A surface built largely from small, nonpolar side chains offers a binder few deep holds. This site on a bacterial DUF3253 domain-containing protein combined an alanine- and leucine-rich helix, scattered charges and neighboring loops, so an antibody Fv had to cover hydrophobic ground while accommodating polar groups. All structures and binding outcomes described here were computed, and none was measured.

Target sequence: MTVAARETALALLASRSPDATVCPSEVARAIAPKEAWRDAMPLVHAAIDGLVEEGQVRLSWKGRPLAVRDGPYRIGRATPPS

Starting design: VH: QVQLQESGPGLVKPSETLSLTCTVSGGSVSERGVFWGWIRQPPGKGLEWIGSILNQEIPVYNPSLKSRVTISVDTSKNQFSLKMNSMTAADTAVYYCARSPPLEISSPSSLSSYYFLYWGQGTLVTVSS VL: QSALTQPPSVSGAPGQRVAISCTGSSAINFRNDGVHWYQQLPRTAPKLLIYGNNKRPSGVPDRFSGSQSGTSASLVITGLQPEDEADYFCQSWDRYLHPPVFGTGTKVTVL

Predicted structure:
Amino acid sequence: MTVAARETALALLASRSPDATVCPSEVARAIAPKEAWRDAMPLVHAAIDGLVEEGQVRLSWKGRPLAVRDGPYRIGRATPPS
Amino acid sequence: QVQLQESGPGLVKPSETLSLTCTVSGGSVSERGVFWGWIRQPPGKGLEWIGSILNQEIPVYNPSLKSRVTISVDTSKNQFSLKMNSMTAADTAVYYCARSPPLEISSPSSLSSYYFLYWGQGTLVTVSS
Amino acid sequence: QSALTQPPSVSGAPGQRVAISCTGSSAINFRNDGVHWYQQLPRTAPKLLIYGNNKRPSGVPDRFSGSQSGTSASLVITGLQPEDEADYFCQSWDRYLHPPVFGTGTKVTVL
Repeated sequence: MTVAARETALALLASRSPDATVCPSEVARAIAPKEAWRDAMPLVHAAIDGLVEEGQVRLSWKGRPLAVRDGPYRIGRATPPS
Repeated sequence: QVQLQESGPGLVKPSETLSLTCTVSGGSVSERGVFWGWIRQPPGKGLEWIGSILNQEIPVYNPSLKSRVTISVDTSKNQFSLKMNSMTAADTAVYYCARSPPLEISSPSSLSSYYFLYWGQGTLVTVSS
Repeated sequence: QSALTQPPSVSGAPGQRVAISCTGSSAINFRNDGVHWYQQLPRTAPKLLIYGNNKRPSGVPDRFSGSQSGTSASLVITGLQPEDEADYFCQSWDRYLHPPVFGTGTKVTVL
């Protein structure tokens, strides 16, 4: 389940423009049955925390970067090093 | 044992749209947690990933091709398809359909590193007047 | 658009060792089990040979091995045999765009 959440999050980001973001509920809806997607949210949050730790995604809320997941967030692509 | 077979026209005129279909047998195109992909190979050259689709609904495309590529799934026929607009001679290639292993087998330690385990035999598409 | 560079060709006599390099930009992620290798026999589809840098699928002989450093990956064939004459492609991903990226391919010739 956690592997599926990570791969799905990365696929959603890759399917969109480089500056677009993904809501974590979109990940949950893609990996869980329609009636139970909210039950997948804790697994999604854990998978996203792993992607942040690995430097593969960045988090934001209302256009502002987040250093720590501590409330609502959106998932974005990591910035390439210059 | 999953088997994939490409079908479609072998000849396409410049500026027209290529339409290819991959028929899946020994498995279901509705299987979730796998990537269904299209890869092409110009004669005598290397492989180029065109795009993949996850869970029938999340397409991912090569950025250099994204503006003219669409991948879709037809669950009633157990098929997935490639459409590529505005074909030119540079698009002449063997086109392969392929499938990843299930995400759960990809290893918990491996992030966004899927590969293609099952391949069709390929179909040559020539773009010529 | 990221690319993975391989030598165009390598050759060896039967029984010898050959190595095929695969190098990419800093955007390519070789670390997290991110390199796969395919063998393509003449006029056939590619076949998975190595996955996750160094793992062999069932049926692939142990004379095929993979390794990586932070900037490159390598496929080694020991005990080279005539049936190993084929094209070999590495594949990884661009960690900022997250798509599969294939190498330029290497023709192995058995002398």

Binder residues carry H: for the heavy chain or L: for the light chain, and target residues have no prefix. Numbering is sequential along each chain. The starting design was the first baseline.

## Trial 1: Glutamates in CDR-H3

Changing H:Pro108 to Glu and H:Ser112 to Glu was predicted to be harmful. The proline had made no steady contact, while the serine had grazed Glu7. The variant could not be placed with confidence, so its contacts were unknown, but a new carboxylate near Glu7 may have been repelled.

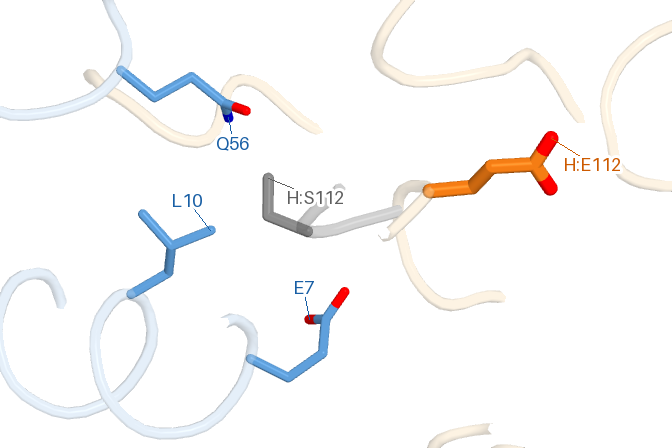
H:Ser112 to Glu, overlaid on the earlier pose near Glu7, Leu10 and Gln56, with the old side chain gray, the new one orange and target residues blue. Dashes in these pictures mark polar contacts in a single prediction; only those that persist from model to model count as bonds in the text.

## Trial 2: CDR-H2, H3 and L1

With H:Glu57 to Leu, H:Ile58 to Val, H:Ser113 to Asn and L:Asn32 to Arg, the design was expected to be a weaker binder. Only H:Ile58 had made substantial contact, lying against Ala11 and Leu12. Shortening it could have loosened that fit, although no reliable pose emerged to show this.

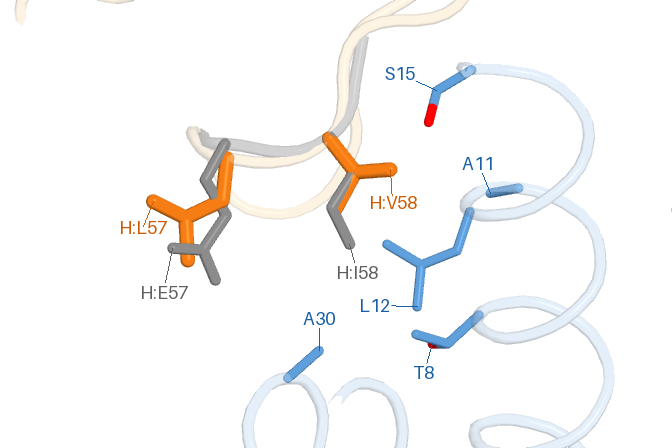
H:Ile58 to Val and H:Glu57 to Leu, overlaid on the earlier pose near Thr8, Ala11, Leu12, Ser15 and Ala30.

## Trial 3: Four loops together

The edits H:Val60 to Leu, H:Leu103 to Pro, L:Ile28 to Asn and L:His98 to Tyr were together predicted to be deleterious. In the baseline, H:Val60 covered Ala11 and Ala14, H:Leu103 met Ala4 and Glu7, and L:His98 rested on Leu10. Reshaping so much of the surface facing one helix may have spoiled the match, and the variant's placement was uncertain.

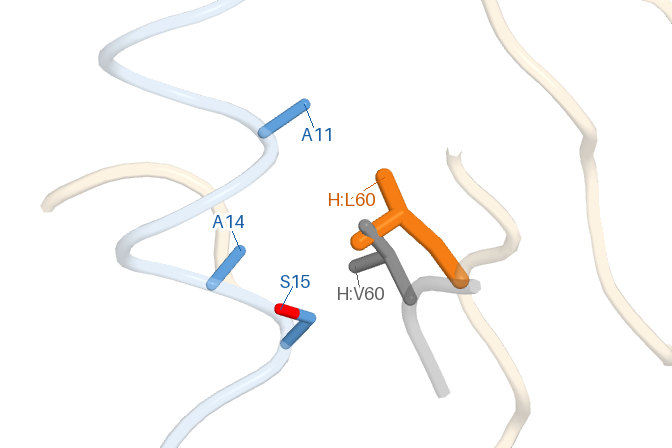
H:Val60 to Leu, shown with Ala11, Ala14 and Ser15.

## Trial 4: The CDR3 loops

A variant carrying H:Leu103 to Arg, H:Pro108 to Asp and L:Tyr96 to Leu was predicted to bind worse. It had no dependable pose. The tyrosine had stretched along Ala78, Thr79, Pro80 and Pro81, and aromatic rings generally sit well against proline. Losing that ring, or putting a charge where H:Leu103 met Ala4, could have been responsible.

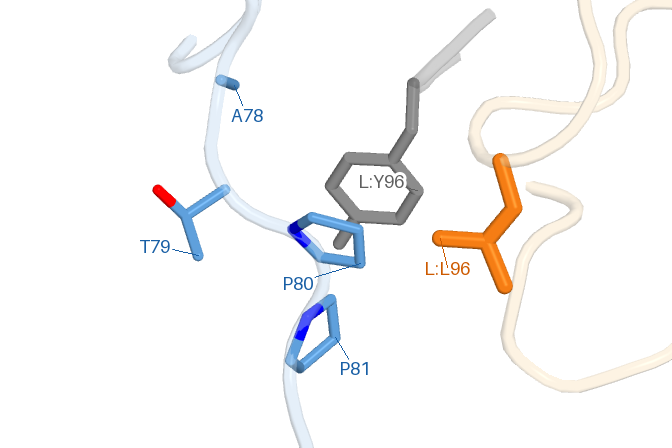
L:Tyr96 to Leu, overlaid on the earlier pose beside Ala78, Thr79, Pro80 and Pro81.

## Trial 5: Along CDR-H2

Combining H:Asn55 to Leu, H:Pro59 to Gln and H:Val60 to Ala gave what was expected to be a weaker binder. Leucine could not reproduce the asparagine's hydrogen bond to the Ala30 backbone, and alanine offered less surface to Ala11 and Ala14. These explanations remained inferences, since the new complex was not confidently modelled.

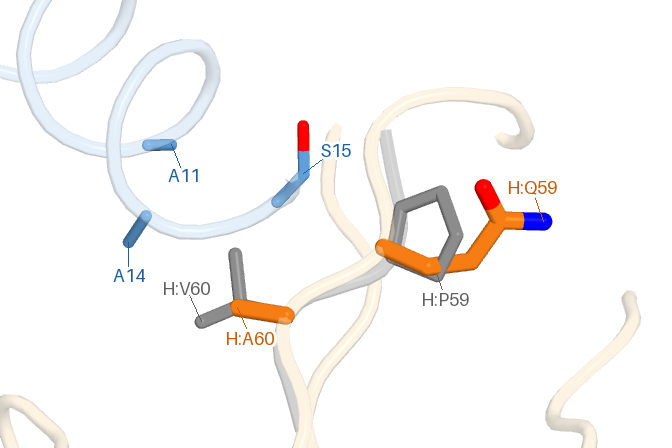
H:Val60 to Ala and H:Pro59 to Gln, overlaid on the earlier pose near Ala11, Ala14 and Ser15.

## Trial 6: CDR-H1 and L3

The design with H:Gly33 to Phe and L:His98 to Leu was predicted to bind far better, and became the baseline. Where glycine had made no steady contact, phenylalanine lay against Ala4 and Ile31. The leucine exchanged histidine's contact with Leu10 for Leu13, Ala14 and Arg77. Both plausibly buried more nonpolar surface, though their contributions could not be separated.

Elsewhere, H:Glu104 formed a hydrogen bond to the Ala4 backbone, and the H:Ser110 backbone formed one to Arg6. H:Asn55 lost its bond to Ala30, and H:Leu103 left Ala4.

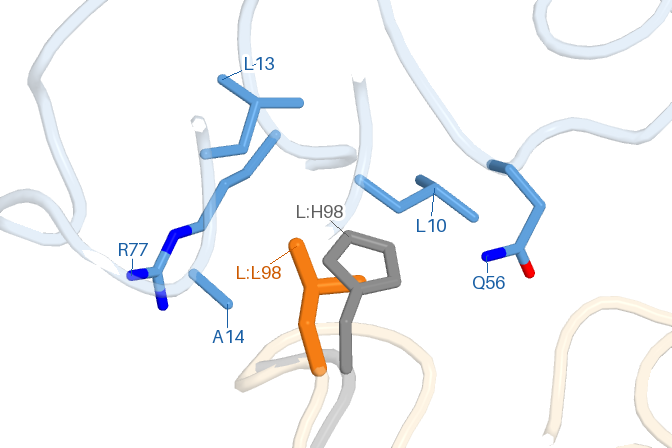
L:His98 to Leu, shown with Leu10, Leu13, Ala14, Gln56 and Arg77.

## Trial 7: Two acidic positions

Replacing two acids, H:Glu104 to Val and L:Asp33 to Asn, was predicted to be strongly deleterious. The glutamate had contacted Val3 and bonded to the Ala4 backbone, while the aspartate had only brushed Gln56. No trustworthy pose resulted, and the earlier contacts did not establish the cause.

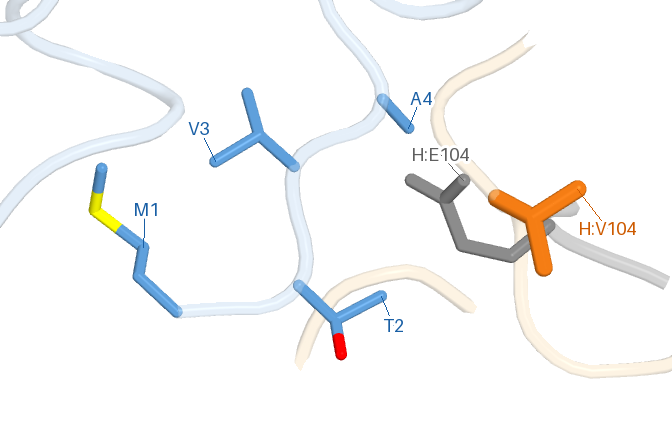
H:Glu104 to Val, shown with Met1, Thr2, Val3 and Ala4.

## Trial 8: Across the interface

After H:Arg32 to Leu, H:Ile58 to Gln, H:Ser110 to Asp and L:Tyr96 to Ile, the design was expected to be a much weaker binder. Its position on the target was unresolved. Likely costs included losing the arginine's hydrogen bond to the Ala30 backbone, bringing a polar amide to Ala11 and Leu12, and removing the ring from the Ala78 to Pro81 loop.

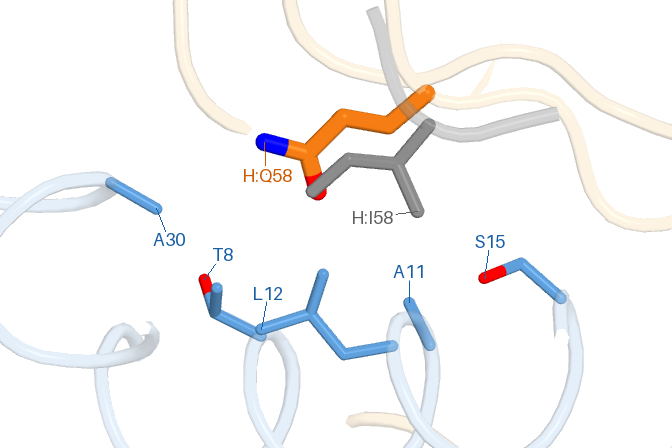
H:Ile58 to Gln, overlaid on the earlier pose near Thr8, Ala11, Leu12, Ser15 and Ala30.

## Trial 9: Smaller CDR3 side chains

The combination of H:Glu104 to Val, H:Ser113 to Gly and L:Pro99 to Ala was predicted to be beneficial, and was carried forward. Valine gave up the contacts with Val3 and Ala4 and only skimmed Met1, so the glutamate's hydrogen bond appeared dispensable here, despite trial 7.

Glycine gained a backbone hydrogen bond to Glu7, perhaps because having no side chain let the loop approach closely. L:99 made no steady contact in either form. L:Trp93 gained a hydrogen bond to Gln56, while L:Tyr96 lost Ala78.

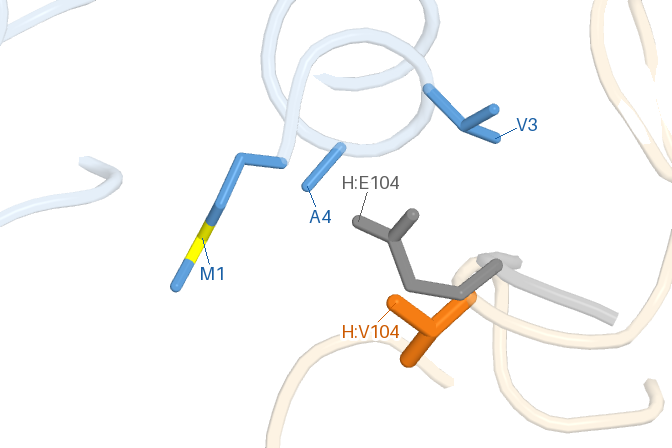
H:Glu104 to Val, shown with Met1, Val3 and Ala4.

## Trial 10: CDR-H2 and L3

Introducing H:Asn55 to Ile, L:Tyr96 to Val and L:Leu98 to Asp was predicted to be very harmful. The asparagine had been marginally in contact with Ala30, and the tyrosine had rested on Thr79. No convincing pose was found. A likely liability was the aspartate, whose charge would be costly to bury against Leu13 and Ala14, even with Arg77 nearby.

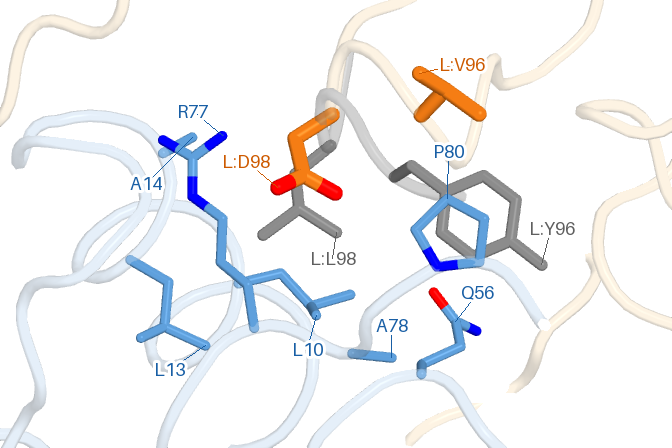
L:Leu98 to Asp and L:Tyr96 to Val, overlaid on the earlier pose near Leu10, Leu13, Ala14, Gln56, Arg77, Ala78 and Pro80.

## Trial 11: Nonpolar exchanges

With H:Leu54 to Met, H:Ile58 to Val and H:Leu111 to Ile, the design was predicted to bind far worse. Methionine still met Thr8, and valine still met Ala11 and Leu12. H:111 lost only light contacts with Arg6 and Glu7, and L:Asp33 gained a hydrogen bond to Gln56. These small shifts did not explain so large a decline.

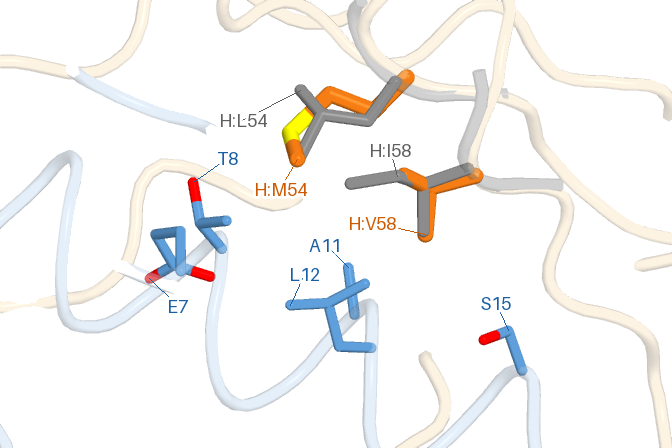
H:Ile58 to Val and H:Leu54 to Met, shown with Glu7, Thr8, Ala11, Leu12 and Ser15.

## Trial 12: CDR-H1, H3 and L3

The edits H:Arg32 to Ser, H:Phe33 to Gly, H:Gly113 to Ser and L:Trp93 to Leu yielded what was expected to be a weaker binder. H:32 lost its hydrogen bond to Ala30, H:33 left Ala4 and Ile31, and H:113 lost its backbone bond to Glu7. Unlike tryptophan, leucine could not bond to Gln56, and it hardly reached Leu10.

New hydrogen bonds from H:Asn55 to Ala30 and H:Ser112 to Glu7, along with H:Leu103 returning to Ala4, apparently did not compensate.

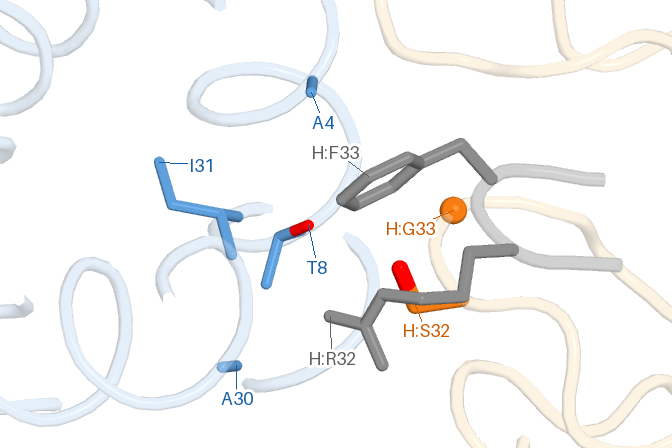
H:Phe33 to Gly and H:Arg32 to Ser, shown with Ala4, Thr8, Ala30 and Ile31.

## Trial 13: Nonpolar CDR3 residues

Changing H:Leu103 to Ile, H:Gly113 to Phe and L:Tyr96 to Leu was predicted to be deleterious. Isoleucine kept Glu7 and added Ala4, while the leucine preserved the contact with Thr79. Phenylalanine reached Val3, but the backbone hydrogen bond to Glu7 disappeared. As in trial 12, a side chain at H:113 displaced that bond, which may have mattered more than the added nonpolar contact.

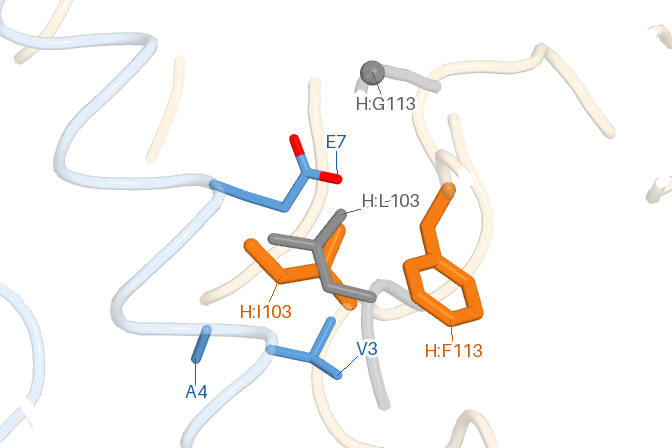
H:Leu103 to Ile and H:Gly113 to Phe, shown with Val3, Ala4 and Glu7.

## Trial 14: CDR-H3 and L1

A design bearing H:Pro102 to Asp, H:Ser106 to Val and L:Asn32 to Tyr was expected to be a stronger binder, and replaced the baseline. None of the original residues had made steady contact. Valine now met Val3 and tyrosine lay against Glu54, plausibly widening the interface, while the aspartate stayed clear of the target. In addition, H:Phe33 reached Met1, H:Phe35 reached Glu7, and H:Asn55 recovered its bond to the Ala30 backbone.

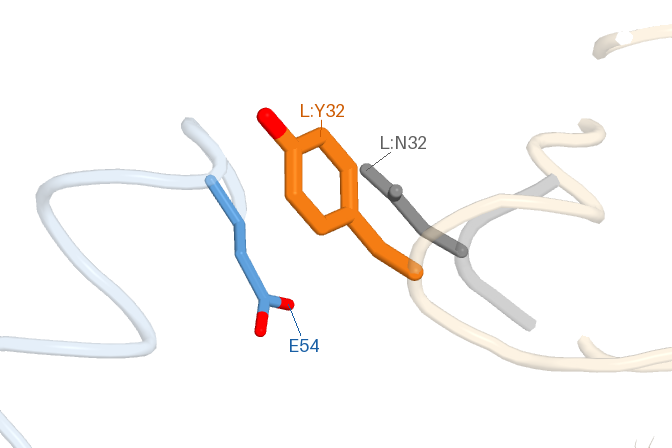
L:Asn32 to Tyr, shown with Glu54.

## Trial 15: Redistributing charge

Together, H:Glu31 to Ile, H:Ile105 to Glu, L:Asn29 to Ser and L:Asp33 to Asn were predicted to be helpful, and were retained. Only L:33 contacted the target steadily. As aspartate, it had formed a salt bridge with Arg6 and bonded to Gln56, but sat close to the like charge of Glu54. Asparagine kept the Gln56 bond and shed both charge interactions.

The L:Tyr32 backbone gained a bond to Arg6, while L:Arg95 lost its salt bridge with Glu54. Relief of repulsion may have contributed, but the same asparagine edit appeared in trial 7, so any benefit probably depended on its surroundings.

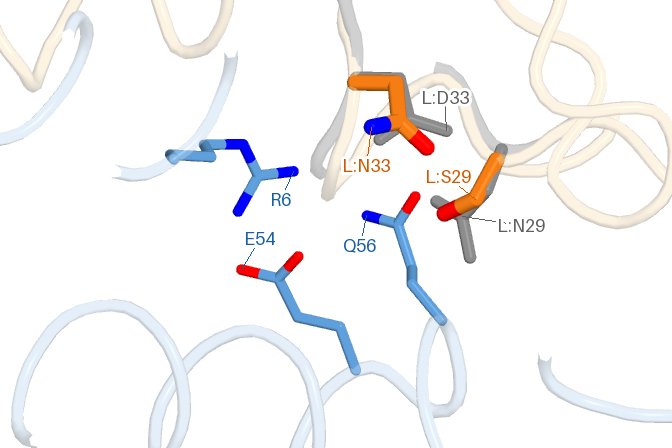
L:Asp33 to Asn and L:Asn29 to Ser, shown with Arg6, Glu54 and Gln56.

## Trial 16: H:59 and L:95

The pair H:Pro59 to Glu and L:Arg95 to Thr was predicted to be neutral, and the baseline was kept. H:59 grazed Ser15 in both forms. Threonine stayed against Gln56 but lacked the arginine's hydrogen bond to the Glu54 backbone. L:Ile28 gained contact with Gln56 and L:Tyr96 lost Pro80, so small gains and losses may have cancelled.

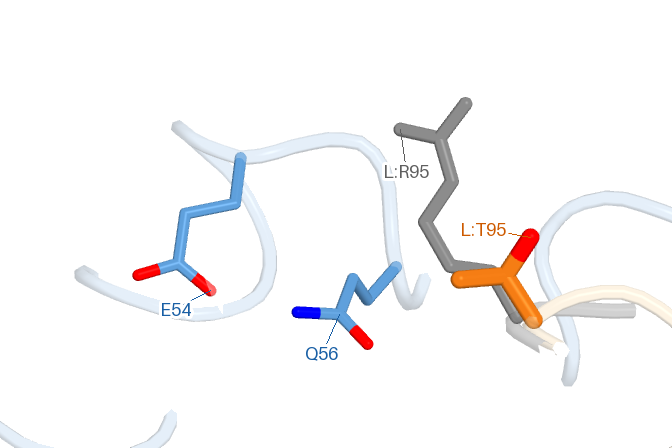
L:Arg95 to Thr, shown with Glu54 and Gln56.

## The final design

The best design came from trial 15 and accumulated the edits of trials 6, 9, 14 and 15. It had a confidently modelled interface and was predicted to bind far better than the starting design.

Final sequences: VH: QVQLQESGPGLVKPSETLSLTCTVSGGSVSIRFVFWGWIRQPPGKGLEWIGSILNQEIPVYNPSLKSRVTISVDTSKNQFSLKMNSMTAADTAVYYCARSPDLVEVSPSSLSGYYFLYWGQGTLVTVSS VL: QSALTQPPSVSGAPGQRVAISCTGSSAISFRYNGVHWYQQLPRTAPKLLIYGNNKRPSGVPDRFSGSQSGTSASLVITGLQPEDEADYFCQSWDRYLLAPVFGTGTKVTVL

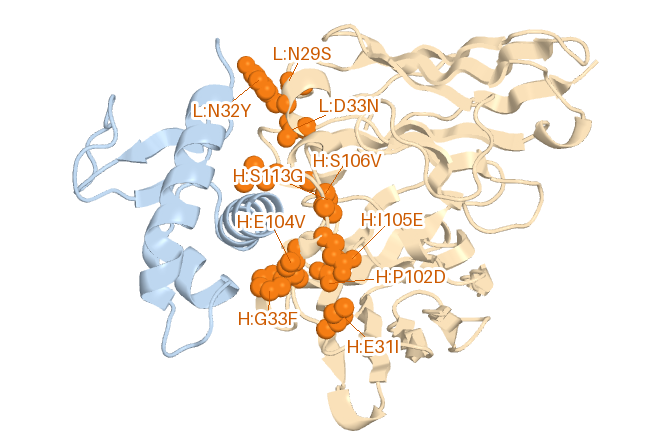
The final complex, with the target pale blue, the binder pale orange and side chains that differ from the start as orange spheres.

## What the predictions favored

The predictions favored nonpolar coverage of the target's first helix. This meant an aromatic ring at H:33 against Met1, Ala4 and Ile31, leucine at L:98 against Leu13, Ala14 and Arg77, and valine at H:106 against Val3. The original H:Phe35, H:Leu54, H:Ile58, H:Val60 and H:Leu103 completed this surface, with L:Trp93 on Leu10. Tyrosines at L:32 and L:96 covered Glu54 and the Ala78 to Pro80 loop.

The favored polar contacts were hydrogen bonds. H:Arg32 and H:Asn55 engaged the Ala30 backbone, H:Ser112 and the H:Gly113 backbone engaged Glu7, and L:Asn33 and L:Trp93 engaged Gln56. The salt bridges to Arg6 and Glu54 appeared dispensable.

The predictions argued against acids at H:112 or L:98, a side chain at H:113, loss of the rings at H:33, L:93 or L:96, and even conservative changes among the nonpolar CDR-H2 residues. Because every trial combined edits, these preferences were inferred from groups of changes and were not established for any single position.